# Nanobody swaps against a YcgL domain-containing protein

The surface that the nanobody covered on its target, a YcgL domain-containing protein, was a set of strands and adjoining loops with a mix of hydrophobic and polar side chains. All structures and outcomes here came from computation, and none from experiment.

Target sequence: MQREEIKTKQAQGASFDTHIIANPANPREWIVLLKKGAGTSFFLVDQQEQVESFADLNGLIEELRLLGIKGAEIHL

Starting nanobody: QLQLVESGGGLVQAGGSMRLSCAASRNVDIYIWGWHRQAPGKQRELVAKILLDMTYPADSVKGRFTISRDNTKNTVYLQMNSLKVEDTAVYYCAASAITSLEKYWGQGTQVTVSS

Backbone model:
């Protein structure tokens, strides 16, 4: 799910269960999983539909705040 | 408890193909699923991982093995192509919840590749 879709769905009243996990391909980086209710889970993806991976957790948190995400679980 | 049961192992000629299956006892959405293998006298090694639709094959099997899952059947697969004698091992299915430290293992299935 791209950033624009997340913003649009939140403006329509959607909420996400947000999970921050280590990237299985590079455990020093973080990836974001979004779950809408009891439905399917999605990755946060970039403009090329690739799973976005973050080296900087502070930067990741600011991106989530800009998207209007109010909370997240971090799984170390 | 989550229970994992592997199947599909057996004897295969080098250059051949085989598909392993791992059936889970319940539906789980946000688990890291994996295949590991252990050859006689060697340590258990990672073969491939899958999280949702993202796959992470080990370098030793990249391009030959493909991990996949079918959520409707609670099943994870390992498609093994271009098999080599060095692929001979007991193959184990594993599952790790992202929300806990729990890791579950199957009993294993033997794969034997003959020359």
């Amino acid at each position: 799910m791209q950033r624009e879709e997340i913003k649009t769905k939140q403006a329509q009243g959607a909420s996400f269960d947000t999970h921050i996990i280590a990237n299985p391909a590079n455990p020093r980086e973080w990836i974001v999983l979004l779950k809408k209710g009891a439905g399917t889970s999605f990755f946060l993806v970039d403009q090329q539909e690739q799973v976005e991976s973050f080296a900087d957790l502070n930067g990741l948190i600011e991106e989530l705040r800009l998207l209007g995400i109010k909370g997240a679980e971090i799984h170390l | 408890q989550l229970q994992l049961v592997e199947s599909g192992g057996g004897l295969v000629q080098a250059g051949g193909s085989m598909r392993l299956s791992c059936a889970a006892s319940r539906n789980v959405d946000i688990y890291i699923w994996g295949w590991h293998r252990q050859a006689p006298g060697k340590q258990r090694e990672l073969v491939a991982k899958i999280l949702l639709d993202m796959t992470y094959p080990a370098d030793s099997v990249k391009g030959r093995f493909t991990i996949s899952r079918d959520n409707t059947k609670n099943t994870v697969y390992l498609q093994m192509n271009s098999l080599k004698v060095e692929d001979t091992a007991v193959y184990y299915c594993a599952a790790s919840a992202i929300t806990s430290l729990e890791k579950y293992w199957g009993q294993g299935t033997q794969v034997t590749v003959s020359s």

Residues are numbered sequentially along each chain, not by an antibody scheme. In each trial a script made swaps in the current lead, the best binder so far, and the variant was compared with that lead. The first lead was the starting nanobody, which could not be placed reliably on the target.

## Trial 1: Leu51Ile, Ile98Asn, Thr99Asn

Leu51 in CDR2 became isoleucine, and Ile98 and Thr99 in CDR3 became asparagines. None had known contacts. Predicted binding was reduced, and the variant's uncertain placement left the cause open.

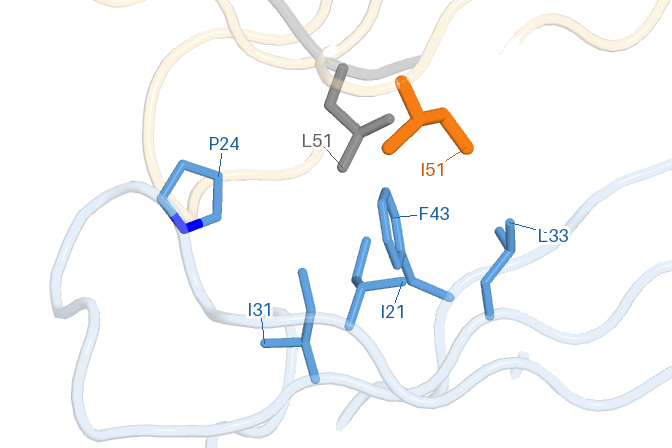
Leu51Ile, with the old side chain gray, the new one orange, and target residues including Pro24 and Phe43 blue. The close-ups each come from a single predicted structure, whose polar contacts are dashed; the text goes by what most predictions agree on, which may be fewer bonds.

## Trial 2: Asp29Gly, Asp53Leu

Two aspartates without assigned partners, in CDR1 and CDR2, gave way to uncharged residues. By the model, this variant was less likely to bind. No dependable contacts explained why.

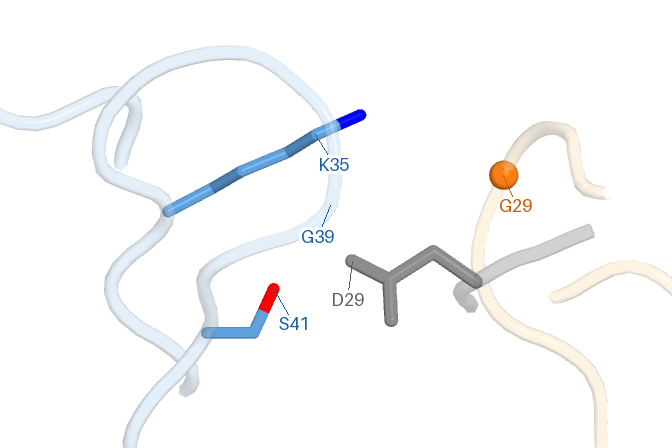
Asp29Gly with target Lys35, Gly39 and Ser41.

## Trial 3: Leu52Gln, Ile98Val, Thr99Val

A polar amide replaced Leu52 in CDR2 and two valines entered CDR3, all at positions with unknown contacts. The result was inferior by the score, and its binding mode stayed unresolved.

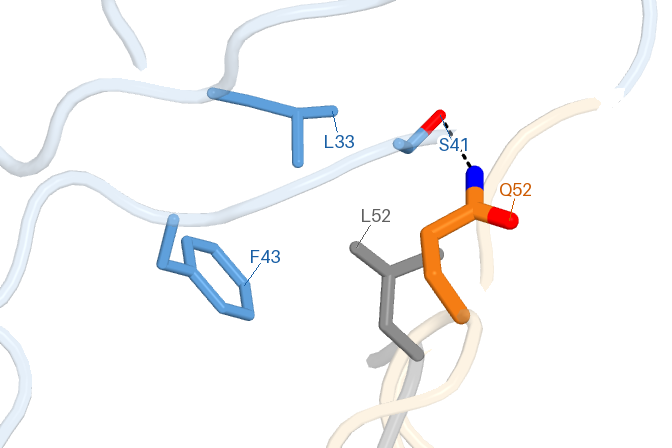
Leu52Gln with target Leu33, Ser41 and Phe43.

## Trial 4: Ile30Leu, Leu51Met, Tyr56Ser

These swaps reshaped an aliphatic side chain in each of CDR1 and CDR2 and removed the Tyr56 ring. What the old residues touched was unclear. Predicted affinity was lower, with no trustworthy interface to interpret.

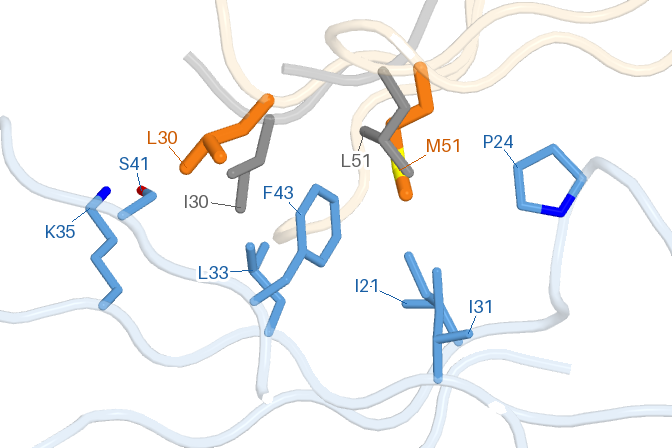
Leu51Met and Ile30Leu with target residues including Pro24, Ser41 and Phe43.

## Trial 5: Leu52Ile, Tyr56Phe, Thr99Lys

Two conservative CDR2 swaps accompanied a new positive charge in CDR3, at positions without established partners. Predicted binding was essentially unchanged. The placement remained doubtful, and the current lead was kept.

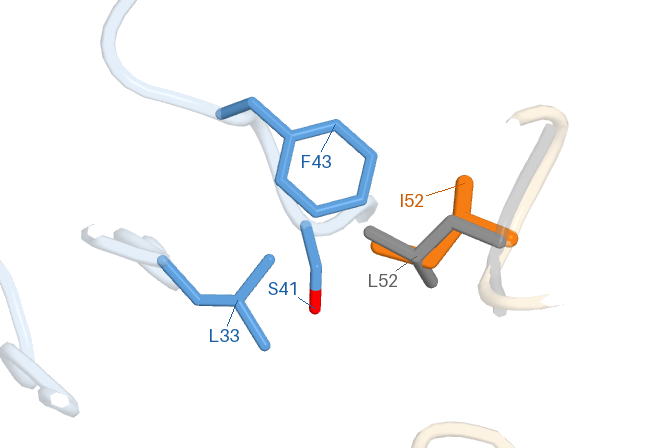
Leu52Ile with target Leu33, Ser41 and Phe43.

## Trial 6: Asp29Arg, Ile30Leu, Leu52Lys

CDR1 and CDR2 each gained a basic residue, and Ile30 became leucine. Their earlier contacts were undefined. Together the swaps were expected to hurt, though no reliable structure tied this to charge.

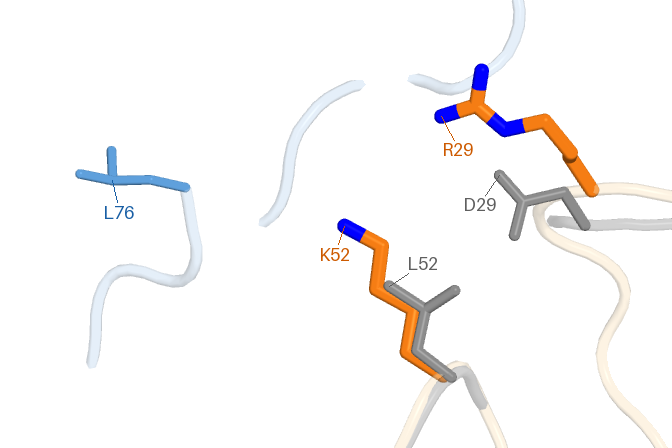
Leu52Lys and Asp29Arg with target Leu76, the old binder overlaid on the new pose.

## Trial 7: Ile30Ser, Asp53Tyr, Ile98Ser

Isoleucines in CDR1 and CDR3 shrank to serine, while Asp53 in CDR2 became aromatic. None had a settled partner. Predicted affinity was lower. Lost hydrophobic surface may have mattered, but the geometry was too uncertain to tell.

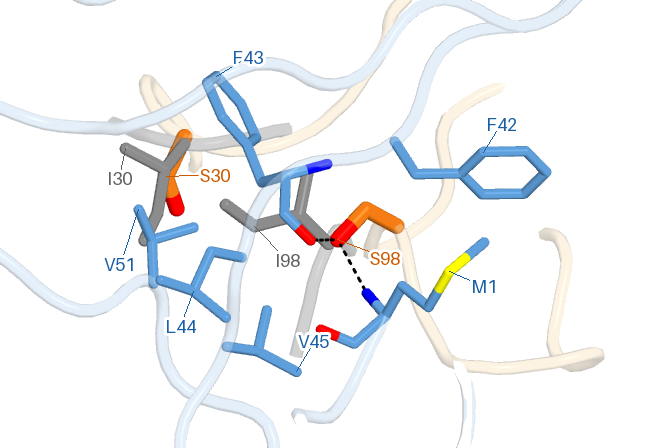
Ile98Ser and Ile30Ser with target residues including Phe43 and Val51, the old binder overlaid on the new pose.

## Trial 8: Leu52Phe, Tyr56Phe

Phenylalanine replaced two CDR2 residues whose contacts were unknown, adding bulk at one and removing a hydroxyl at the other. The model rated the variant less likely to bind and offered no clear structural reason.

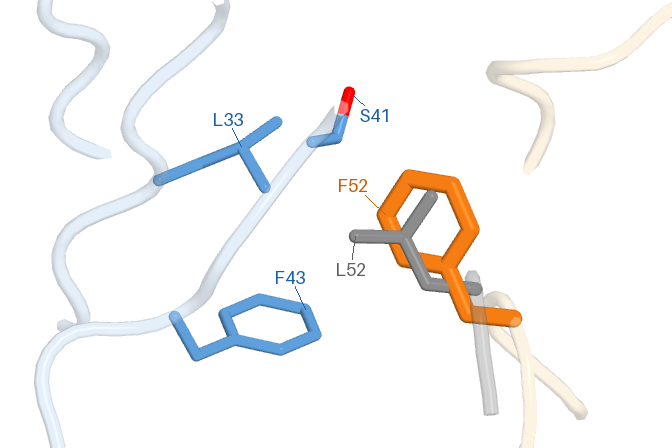
Leu52Phe with target Leu33, Ser41 and Phe43.

## Trial 9: Leu51Ile, Tyr56Asp

In CDR2, Leu51 became β-branched and Tyr56 became acidic, neither having defined contacts beforehand. Predicted binding was reduced. The variant found no convincing position, and the starting nanobody remained the current lead.

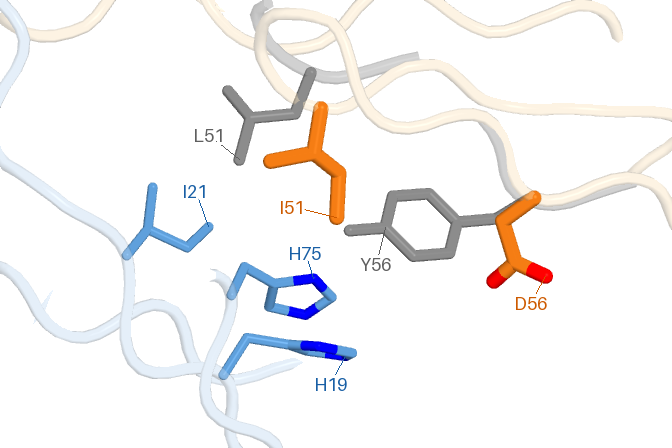
Leu51Ile and Tyr56Asp with target His19, Ile21 and His75, the old binder overlaid on the new pose.

## Trial 10: Thr55Lys, Pro57Tyr

Thr55 and Pro57 in CDR2, both without known partners, became lysine and tyrosine. Predicted binding was improved, and the variant became the current lead.

The binder now had a credible placement, yet Lys55 only grazed target Pro24 and Ala25, and Tyr57 made no lasting contact. The benefit was perhaps indirect: proline restricts the backbone, so replacing it may have let CDR2 settle differently. Neither swap was tested alone.

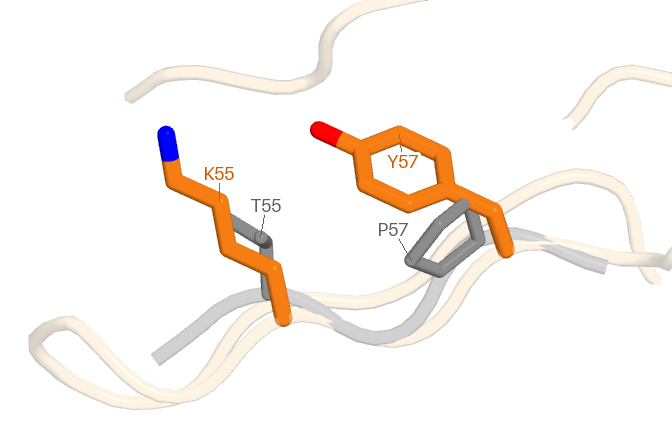
Thr55Lys and Pro57Tyr, the old binder overlaid on the new pose, with no target residue near enough to draw.

## Trial 11: Lys49Trp, Ile98His

Aromatic rings replaced Lys49 in CDR2 and Ile98 in CDR3. Lys49 had rested against target Pro24, while Ile98 had lain on target Ile21 and Leu33 and hydrogen-bonded through its backbone to target His75.

Predicted affinity was far lower, and the binder could no longer be placed reliably. The rings may have fitted poorly where aliphatic chains had met nonpolar surface, though either swap could have been responsible.

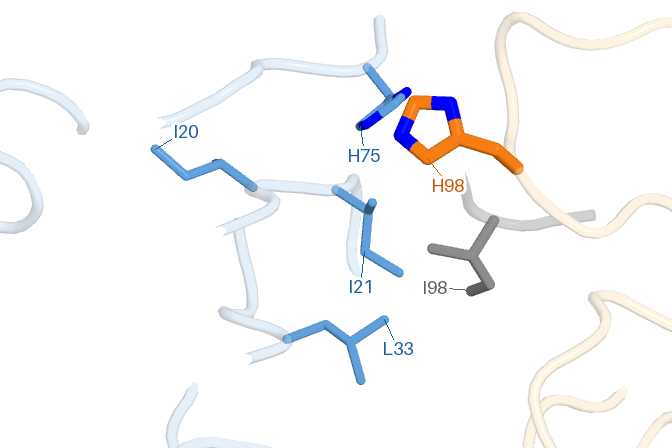
Ile98His with target Ile20, Ile21, Leu33 and His75, the variant overlaid on the earlier pose.

## Trial 12: Leu51Phe, Tyr56Gly

Leu51, which sat against target Pro24 and Phe43, grew to phenylalanine. Tyr56, which leaned on target Pro27, became glycine.

The variant was far inferior by the score, and its contacts became uncertain. Phenylalanine may have crowded a site suited to leucine, or glycine may have loosened CDR2.

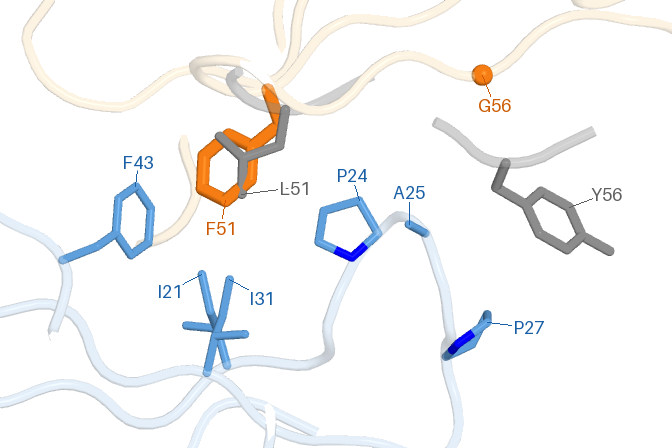
Leu51Phe and Tyr56Gly with target residues including Pro24, Pro27 and Phe43.

## Trial 13: Ile98Val, Thr99Ile, Leu101Arg

All three swaps lay in CDR3. Ile98 had contacted target Ile21, Leu33 and His75, Thr99 had touched target His19, and Leu101 had lacked a consistent partner. By the model the variant was more likely to bind, and it became the current lead.

Val98 kept target Ile21 and Leu33 but lost the backbone hydrogen bond to His75. Ile99 reached target His19, Leu33 and Lys35, and Arg101 lay against target His75. Broader coverage of the strands plausibly outweighed the lost bond, although the swaps' contributions could not be separated.

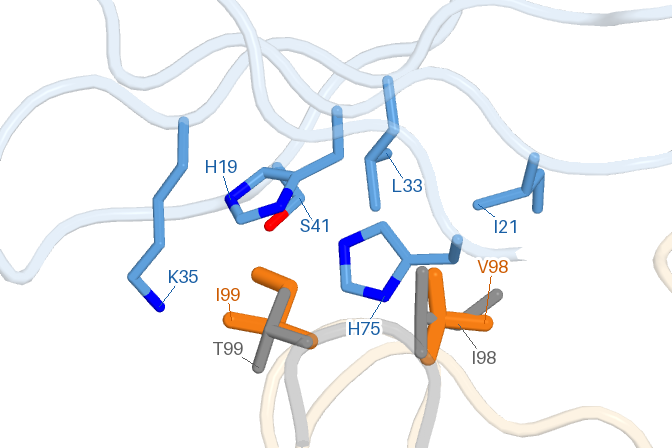
Thr99Ile and Ile98Val with target residues including His19, Ile21, Leu33 and Lys35.

## Trial 14: Leu51Ile, Tyr56Asn

Isoleucine replaced Leu51, still seated on target Pro24 and Phe43, and asparagine replaced Tyr56, which now only brushed target Pro24.

Predicted binding was sharply reduced, leaving no dependable placement. Leucine's particular shape may have mattered, or the ring at 56 may have supported the loop. Every variant that altered Leu51 or removed that ring fared worse, but each carried other swaps.

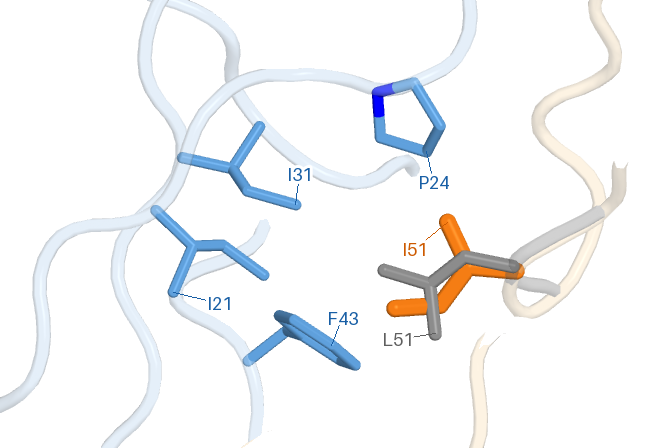
Leu51Ile with target Ile21, Pro24, Ile31 and Phe43.

## Trial 15: Asp29Asn, Ile32Leu, Lys55Phe

In CDR1, Asp29 became neutral asparagine and Ile32 became leucine, while Lys55 in CDR2 became phenylalanine. Asp29 had formed a salt bridge with target Lys35, and the other two had lightly touched target Pro24 and Ala25, respectively.

The combination was expected to hurt, and its contacts could not be resolved. Asparagine cannot form a salt bridge, which offered one possible cause.

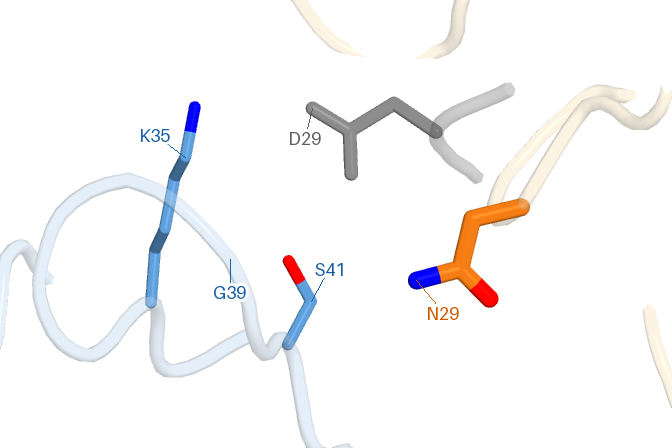
Asp29Asn with target Lys35, Gly39 and Ser41.

## Trial 16: Leu52Gln, Met54Leu

In CDR2, glutamine replaced Leu52, which lay on target Phe43, and leucine replaced Met54, which spanned target Pro24, Ala25, Ile31 and Val51. Predicted affinity was far higher, making this the current lead.

Gln52 kept target Phe43 and added Val51, while Leu54 narrowed to target Ile31 and Val51. Between them, binder Asp53 now met target Gln50 and hydrogen-bonded to the Val51 backbone. CDR3 shifted too: Ile99 traded target Lys35 for His75, Val98 left target Leu33, and Arg101 left target His75.

A closer fit of CDR2 against the target's Gln50–Val51 loop probably explained the gain. Leu52Gln, like Ile98Val, had been in the losing set of trial 3, so its value may have depended on context.

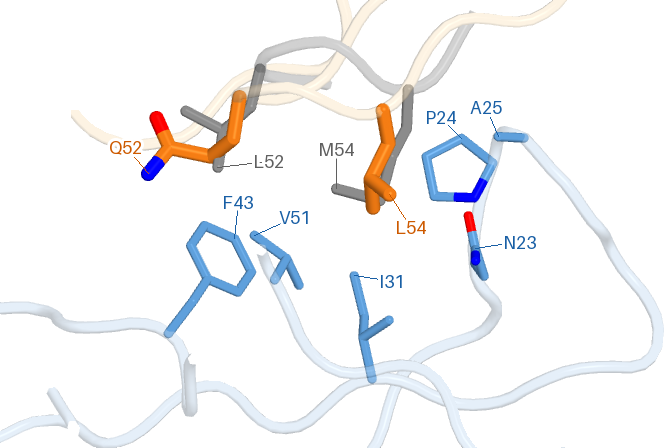
Met54Leu and Leu52Gln with target residues including Ile31, Phe43 and Val51.

## Trial 17: Trp33Val, Asp53Gln

Trp33 in CDR1, which had no persistent target contact, became valine. Asp53, which touched target Gln50 and bonded to the Val51 backbone, became glutamine. The variant was superior by the score, and both swaps were kept.

Gln53 retained those interactions and also rested against target Val51, while Val33 likewise had no regular partner. The longer, neutral side chain at 53 may have suited this uncharged pair of target residues, but an indirect effect of Val33 remained possible.

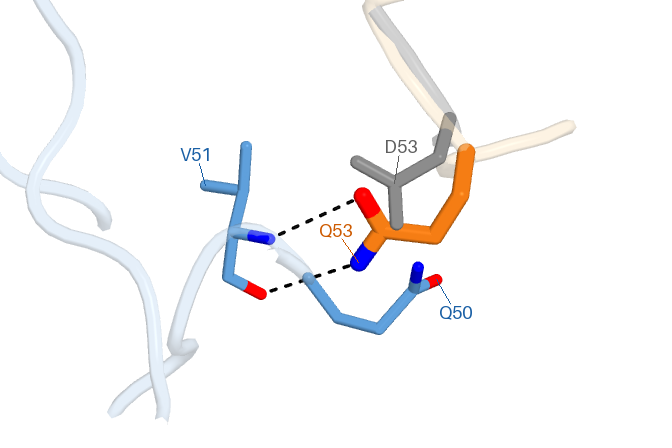
Asp53Gln with target Gln50 and Val51.

## The swaps carried forward

The best design came from trial 17 and carried Trp33Val, Leu52Gln, Asp53Gln, Met54Leu, Thr55Lys, Pro57Tyr, Ile98Val, Thr99Ile and Leu101Arg. Its interface was predicted with confidence, and by the model it was far more likely to bind than the start.

Final sequence: QLQLVESGGGLVQAGGSMRLSCAASRNVDIYIVGWHRQAPGKQRELVAKILQQLKYYADSVKGRFTISRDNTKNTVYLQMNSLKVEDTAVYYCAASAVISREKYWGQGTQVTVSS

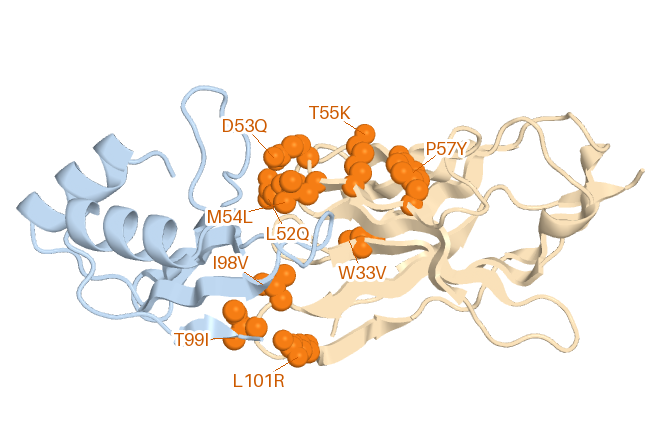
The final complex, with the target pale blue, the binder pale orange and side chains that differ from the start as orange spheres.

## What the predictions favored

The predictions favored a nonpolar core on target Pro24 and Phe43. Binder Leu51 touched both, Ile32 and Lys49 met Pro24, and Ile30 covered target Ser41 and Phe43.

Beside this core, they favored neutral glutamines at binder positions 52 and 53, both lying against target Val51, with Gln53 hydrogen-bonding to its backbone. Leucine at 54 covered target Asn23, Ile31 and Val51.

In CDR3, branched aliphatic side chains suited the strands: Val98 on target Ile21, and Ile99 on target His19, Leu33 and His75. Arg101 supplied a long hydrogen-bond donor to the backbone of target Leu76. Binder Lys55 and Tyr57 were worth keeping despite little contact, since a credible placement first appeared with them.

The swaps to avoid, all judged only in combination, were replacing binder Leu51 or Ile30, removing the ring at 56 or the negative charge at 29, and introducing tryptophan at 49 or a polar side chain at 98.